Substitutions in a nanobody against UDP-N-acetyl-D-glucosamine 6-dehydrogenase

The surface our binder covers is a stretch of beta strands flanked by helices and loops, where isoleucines, valines and tyrosines lie among lysines and acidic residues. It belongs to a bacterial UDP-N-acetyl-D-glucosamine 6-dehydrogenase. The binder, a nanobody of 120 residues, meets it with its CDR2 and CDR3 loops and part of its framework. All structures and binding effects here are computed predictions, not laboratory measurements.

Target sequence: MPEFVVDNTMKLLNEQKKAMNGSKVLLMGVAYKKDIDDMRESPALKVIEHLEKNGAEVIYNDPYVPEFKHNGKEYISVEWEKAIDDADIVLITTDHSCYNYEEMVKRAKIFYDTRNASKDVKNNREKIHKL

Starting nanobody: EVQLVESGGGLVKPGGSLRLSCAASGFTFSDSALAWFRQAPGKEREFVSAIFAKGFTYYADSVKGRFTISRDNAKNSLYLQMNSLRAEDTAVYYCAASDIGGFSARFDYWGQGTLVTVSS

The predicted pose of the binder on its target:
């Protein structure tokens, strides 16, 4: 399903007249499951690979995974509150319970939710895109 | 060719200060995310601090309040001011840069490192 998520991300960006190449993607969650620190075989790794292959600039937040190494590259978790205003799209790949989804949806230019993490968000629901 | 050359390492007593520098060339410095990592003997390399093209900064919990990252785009230089140094800060410090751009938190280019030893 990682390729499907990336294809949909490209379509959402295109609807806003933005190319995937050079786009700024804030990826929320890289752990395999919510509220754990295990990344082994996480779909997020494949999503990141495909986004970067298409020229996207990827930043991530995961409070359970402060950094990871993949294919000889070092990745760090950032504070999403500092990065979100510069992101072209916010992509939810792990639905951690500690996230303030209401604020994320409010501030995101495009909000792509692959986990139904935004089910209880009351405001700005027109900005929420799902599978 | 991308080059990152660290300097400023040395021997310092606990509670002391050092300022590390990283001279960069071969890429558009102002558009890149930059970071410091460190590797203590017998340990894996770990994140210390990052500064992005728009200027916001991040720090590992172990260095918050003691270390300050900065960049000078006119000189293509990255800095790390290290205050209140502790024995556990002893490590080889590496300058790193993103190949992708100023927003990406992926670091691809690496310097050779500069040794910081904190000891009595």
């Amino acid at each position: 399903m990682p390729e499907f998520v990336v294809d949909n991300t490209m379509k959402l960006l295109n609807e806003q007249k933005k190319a995937m190449n050079g786009s700024k993607v804030l990826l929320m969650g890289v752990a395999y499951k919510k509220d754990i620190d295990d990344m082994r075989e996480s779909p997020a790794l494949k999503v990141i690979e495909h986004l970067e292959k298409n020229g996207a600039e990827v930043i991530y937040n995961d409070p359970y995974v402060p950094e990871f190494k993949h294919n000889g590259k070092e990745y760090i978790s950032v504070e999403w509150e500092k990065a979100i205003d510069d992101a072209d799209i916010v992509l939810i790949t792990t639905d951690h319970s500690c996230y303030n989804y209401e604020e994320m949806v409010k501030r995101a230019k495009i909000f792509y939710d692959t986990r139904n993490a935004s089910k209880d968000v009351k405001n700005n629901r027109e900005k929420i895109h799902k599978l | 060719e991308v080059q990152l050359v660290e300097s400023g390492g040395g021997l310092v007593k606990p509670g002391g200060s050092l300022r590390l520098s990283c001279a960069a060339s071969g890429f558009t410095f102002s558009d890149s995310a930059l970071a410091w990592f460190r590797q203590a003997p017998g340990k894996e390399r770990e994140f210390v601090s990052a500064i992005f093209a728009k200027g916001f900064t991040y720090y590992a919990d172990s260095v918050k309040g003691r270390f300050t990252i900065s960049r000078d785009n006119a000189k293509n230089s990255l800095y790390l001011q290290m205050n209140s140094l502790r024995a556990e800060d002893t490590a080889v410090y590496y300058c790193a840069a993103s190949d992708i751009g100023g927003f990406s938190a992926r670091f691809d280019y690496w310097g050779q490192g500069t040794l910081v030893t904190v000891s009595s």

Numbering runs sequentially along each chain, with no antibody scheme. Each mutant is made from the best design so far, the incumbent, and compared with it.

Q: Where does the A105R mutant land relative to the starting design?

A: Far below it, in the prediction. Ala105 in CDR3 forms backbone hydrogen bonds with the target's Val58 and Ile76, and rests against Ile59 and Ile76. With arginine, no reliable binding arrangement emerges. A long, charged side chain probably cannot fit where the backbones run so close.

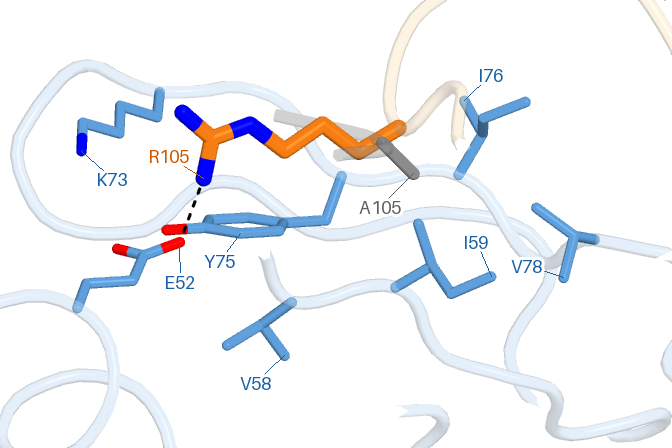
A105R, with the old side chain in gray, the new one in orange, and target residues including Val58, Ile59 and Ile76 in blue. Only one of the repeated predictions is pictured each time, with dashes for its possible hydrogen bonds; a bond that most other predictions lack is treated as absent in the text.

Q: Is it true that R106Y would leave binding unaffected?

A: No, predicted binding drops sharply. Arg106 in CDR3 lies against the target's Glu52, Lys73 and Tyr75, forming a salt bridge with Glu52. Tyrosine cannot supply that positive charge, which may be why the mutant cannot be placed on the target with confidence.

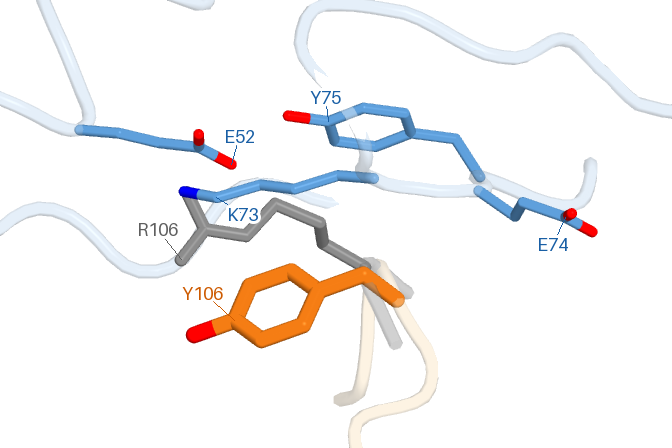
R106Y beside target Glu52, Lys73 and Tyr75.

Q: Any binding penalty from F56L?

A: None; the prediction is a bonus, and this mutant becomes the incumbent. Phe56 in CDR2 only grazes the target's Lys82 and Asp86, whereas leucine settles against Lys82, perhaps fitting its hydrocarbon stem better than a rigid ring does. Binder Lys64 also gains a salt bridge to target Glu79, although binder Lys54 and Phe103 lose their packing against Asp86 and Val25, respectively.

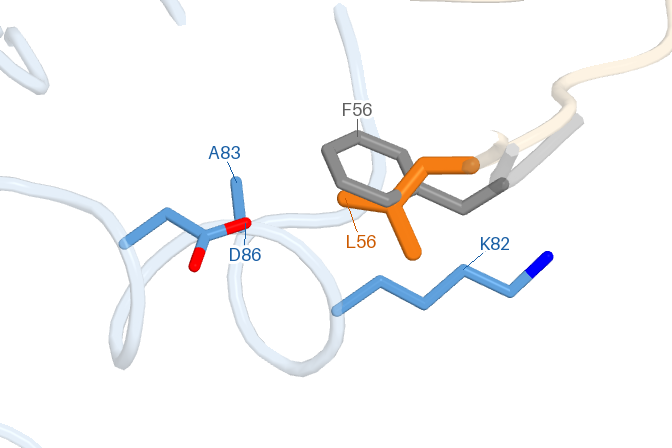
F56L beside target Lys82, Ala83 and Asp86.

Q: Would ordering T57Q give us a better binder than we have now?

A: No, we should expect an equivalent one, so the incumbent stays. Thr57 in CDR2 makes a backbone hydrogen bond with target Lys82, which glutamine merely brushes. That bond appears to count for little.

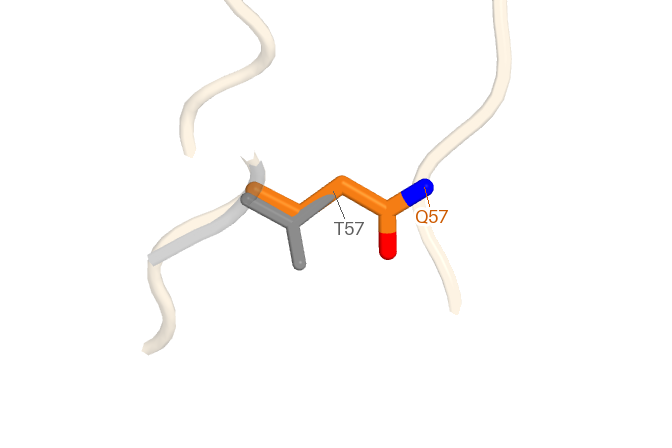
T57Q, with no target residue near enough to be drawn.

Q: Where does A50W stand against the incumbent?

A: Far below it in predicted binding. Ala50 in CDR2 scarcely reaches target Ile76, while tryptophan presses against Ile59, Ile76 and Val78. But on the binder, Phe47 loses its hydrogen bond to target Glu67, Phe52 its packing against Val78, and Ala105 its packing against Ile76. The large ring seems to win its contacts by crowding out its neighbours.

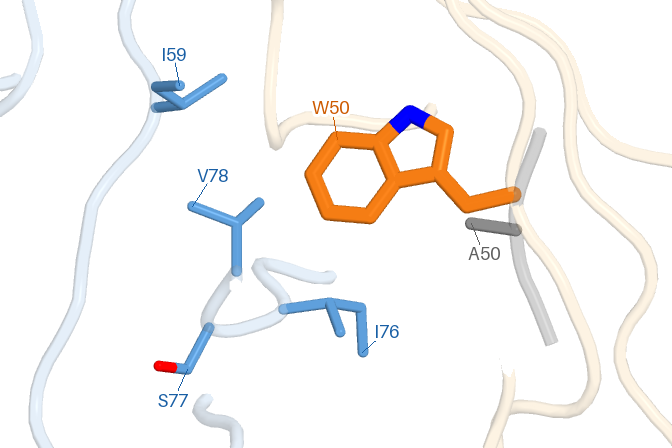
A50W beside target Ile59, Ile76 and Val78.

Q: Is it true that G102D would make no difference to binding?

A: No, modelled binding falls steeply. Gly102 in CDR3 hydrogen-bonds through its backbone to target Glu57. Aspartate loses that bond and hardly meets the glutamate, plausibly because their negative charges repel.

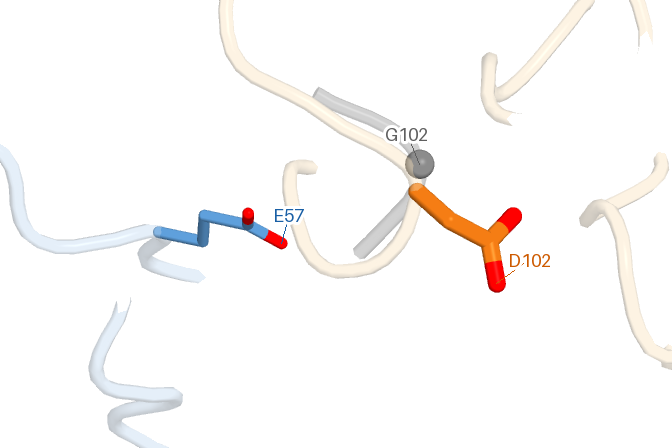
G102D beside target Glu57.

Q: Any penalty from R106Y, now that the binder carries Leu56?

A: Yes, a heavy one is predicted. Arg106 still pairs with target Glu52 in the incumbent, and the tyrosine mutant again has no dependable placement. The change in CDR2 does not compensate.

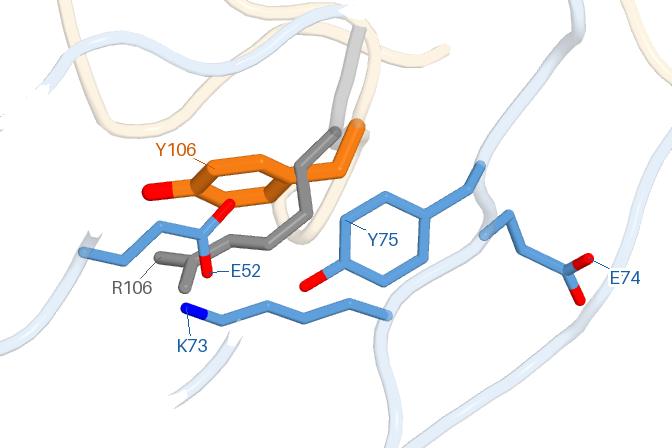
R106Y with target Glu52, Lys73, Glu74 and Tyr75.

Q: Would ordering R106K get us a better binder?

A: No, a worse one, by the prediction. Lysine keeps the salt bridge to target Glu52 and the packing against Lys73 and Tyr75, so its own contacts do not explain the loss. Nearby, binder Ala105 loses its packing against target Ile76, while binder Phe103 regains target Val25. Lysine costs less than tyrosine, suggesting that charge is part of what arginine offers, though not all.

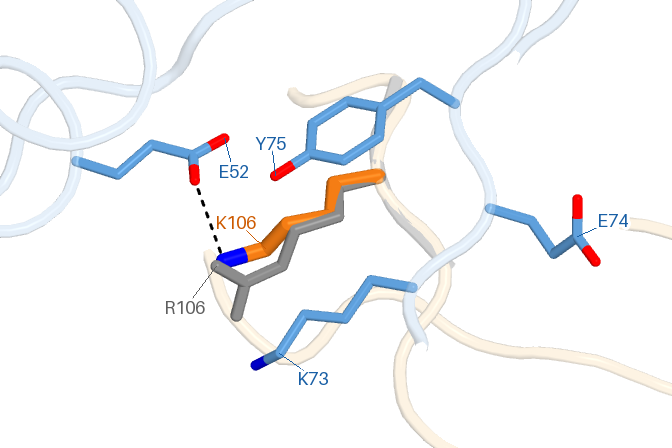
R106K beside target Glu52, Lys73 and Tyr75.

Q: Where does the F107L mutant land relative to the incumbent?

A: It is computed to land far below. Phe107 in CDR3 pairs its backbone with that of target Glu74 and leans on Ile76. Leucine keeps the backbone bond but packs against Glu74 instead, apparently leaving a hydrophobic patch less well covered. The salt bridge from binder Lys64 to target Glu79 also disappears.

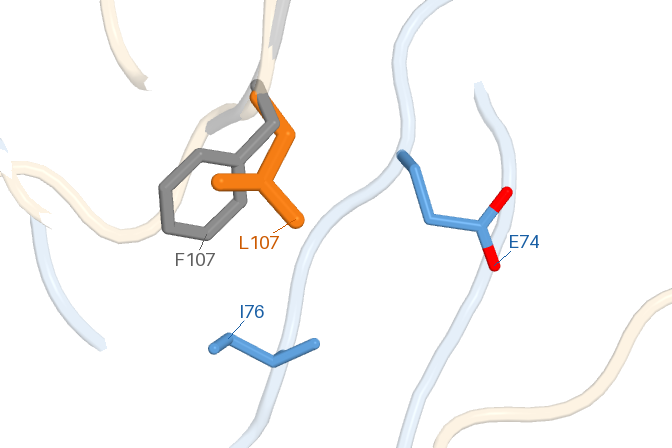
F107L beside target Glu74 and Ile76.

Q: Is it true that A105S would leave binding as it is?

A: No, predicted binding rises, and Ser105 joins Leu56 in the incumbent. Serine retains alanine's backbone bonds with target Val58 and Ile76, and adds hydrogen bonds to the backbone of Tyr60 and Ile76. It stays against Ile59 and trades packing on Ile76 for Tyr60. A hydroxyl seems small enough to fit here while satisfying polar groups that a methyl cannot.

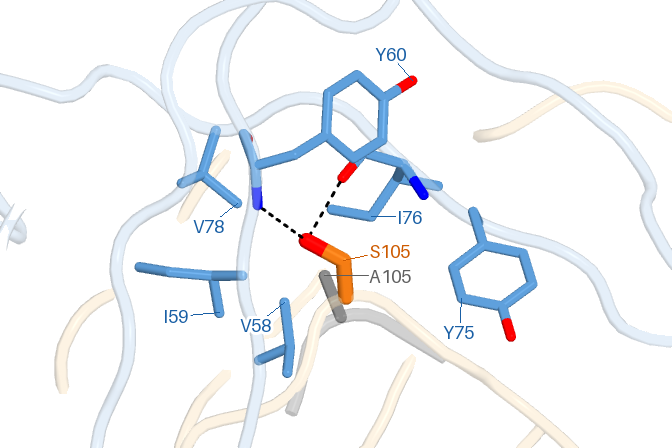
A105S beside target Val58, Ile59, Tyr60 and Ile76.

Q: Does R106Y carry a penalty with Ser105 next to it in the loop?

A: Yes, the computed penalty is again large. Arginine holds target Glu52, Lys73 and Tyr75 as before, and tyrosine yields no trustworthy complex. The neighbouring serine's hydrogen bonds apparently cannot stand in for those contacts.

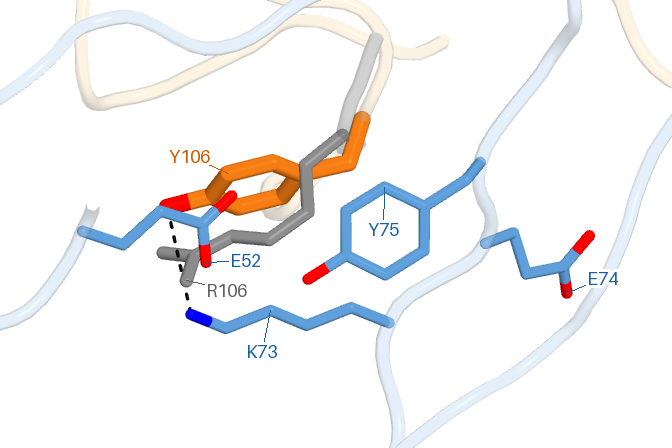
R106Y near target Glu52, Lys73 and Tyr75.

Q: Would we have a better binder if we ordered Y58H?

A: Yes, a better one is predicted, and it becomes the incumbent. Tyr58 in CDR2 rests on target Val78, Glu79 and Lys82. Histidine rests on Ser77, Val78 and Glu79, hydrogen-bonding to Glu79 and the backbone of Ser77. Its smaller ring, able to donate and accept hydrogen bonds, probably suits this polar loop better. Binder Phe52 and Leu56 also gain packing against target Val78 and Lys82, respectively, while binder Ser105 lets go of Ile59.

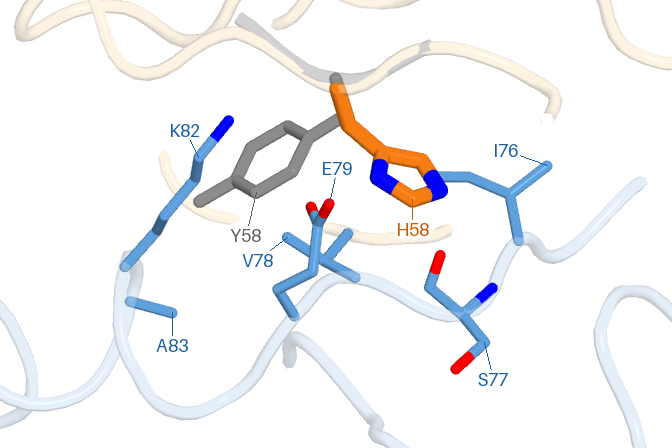
Y58H beside target Ser77, Val78, Glu79 and Lys82.

Q: Where does S105M sit relative to the incumbent?

A: Far below it, as modelled. Methionine contacts target Ile59, Ile76 and Val78, but gives up serine's hydroxyl bonds and the backbone bond with Val58. Binder Phe103 loses its backbone pairing with Val58 too. As with arginine here, bulk probably pushes the loop off the target's strand.

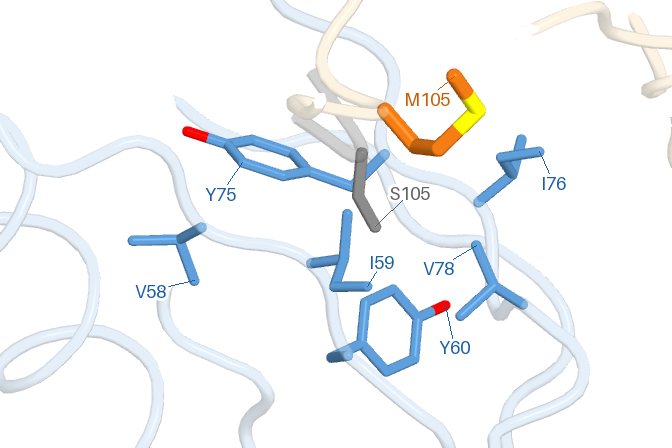
S105M beside target Val58, Ile59, Ile76 and Val78.

Q: Is it true that binding would be indifferent to F103G?

A: No, it is expected to weaken greatly. Phe103 in CDR3 nestles among the target's Lys24, Val25, Glu57, Ile59, Ala83, Asp86 and Ala87, with backbone bonds to Glu57 and Val58. The glycine mutant finds no convincing position. Removing the ring likely empties this pocket and loosens the loop.

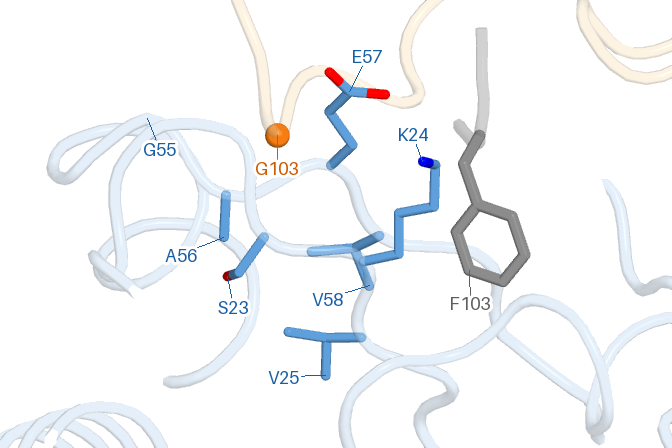
F103G laid onto the earlier design's pose, near target Lys24, Val25, Glu57 and Val58.

Q: Any cost to binding from F107M?

A: Yes, a large predicted cost. Like leucine, methionine preserves the backbone bond with target Glu74 but shifts its packing from Ile76 to Glu74. Hydrophobic character alone seems insufficient, and the shape of the aromatic ring may be what keeps Ile76 covered.

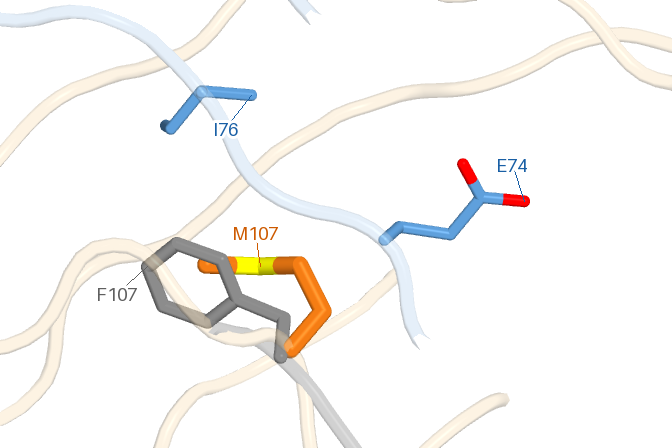
F107M beside target Glu74 and Ile76.

Q: Would ordering F103K improve on the binder we have?

A: No, it is predicted to be much worse. Lysine forms a salt bridge with target Asp86 and lies against Lys82 and Ala83, but abandons most of phenylalanine's pocket and its backbone bonds. The nanobody shifts, gaining some contacts elsewhere while its Phe37 and Phe47 come off target Ile76 and its Phe52 off Ile59. A salt bridge appears a poor exchange for the ring's packing.

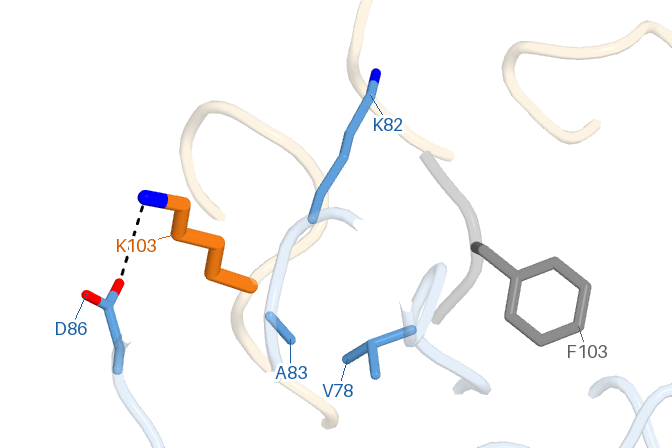
F103K, with the old binder laid onto the new pose, near target Lys82, Ala83 and Asp86.

Q: Where does the G101M mutant land against the incumbent?

A: Far below it in the prediction. Gly101 in CDR3 only skims target Glu57, yet methionine leaves the complex without a reliable arrangement. The contacts do not explain this; the loop may need glycine's small size or backbone freedom.

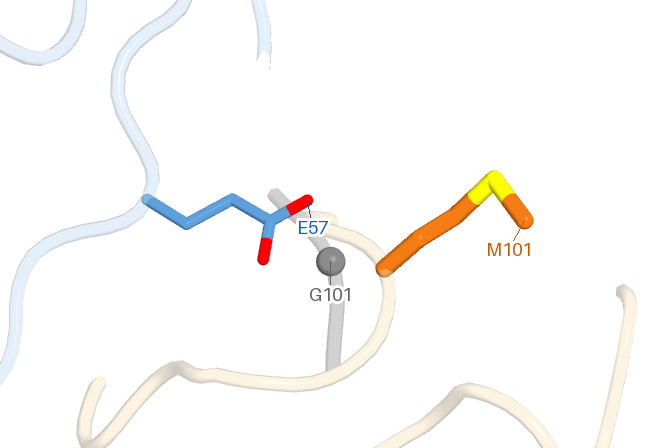
G101M beside target Glu57.

The best design of the series carries F56L, Y58H and A105S. It ranks far above the start in predicted binding, and its interface is modelled with confidence.

Final nanobody: EVQLVESGGGLVKPGGSLRLSCAASGFTFSDSALAWFRQAPGKEREFVSAIFAKGLTHYADSVKGRFTISRDNAKNSLYLQMNSLRAEDTAVYYCAASDIGGFSSRFDYWGQGTLVTVSS

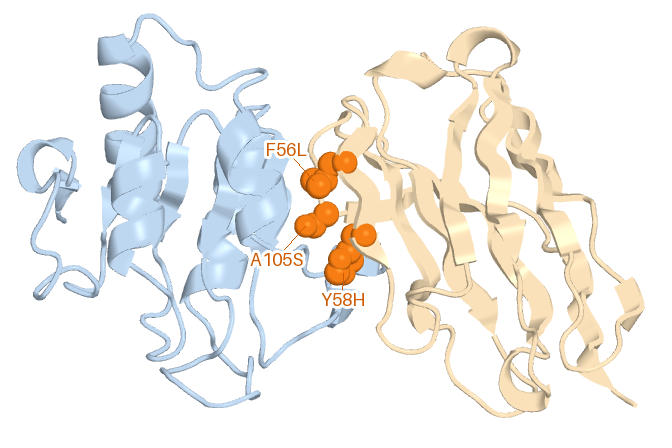
The whole final complex, with the target in pale blue, the binder in pale orange, and the side chains that differ from the start as orange spheres.

So what does this target want from a binder? The predictions favor a CDR3 that lies close along the target's strands, bonding backbone to backbone with Val58, Glu74 and Ile76. In that loop, they favor phenylalanine at 103 for the pocket around target Ile59, a small serine at 105 to bond with the target's backbone, arginine at 106 opposite target Glu52, and phenylalanine at 107 over target Ile76. In CDR2, they prefer leucine at 56 against target Lys82 and histidine at 58 for target Ser77 and Glu79, while position 57 tolerates glutamine. The binder's framework adds contacts around target Glu74 and Ile76 through Phe37, Arg45, Phe47 and Trp110, though no mutant tests their worth.

The predictions disfavor bulk at binder positions 50 and 105, methionine in place of Gly101, an acid at 102 facing target Glu57, and loss of the rings at 103 and 107 or the arginine at 106. On this surface, they reward new contacts that leave the backbone pairing and the main aromatic packing in place.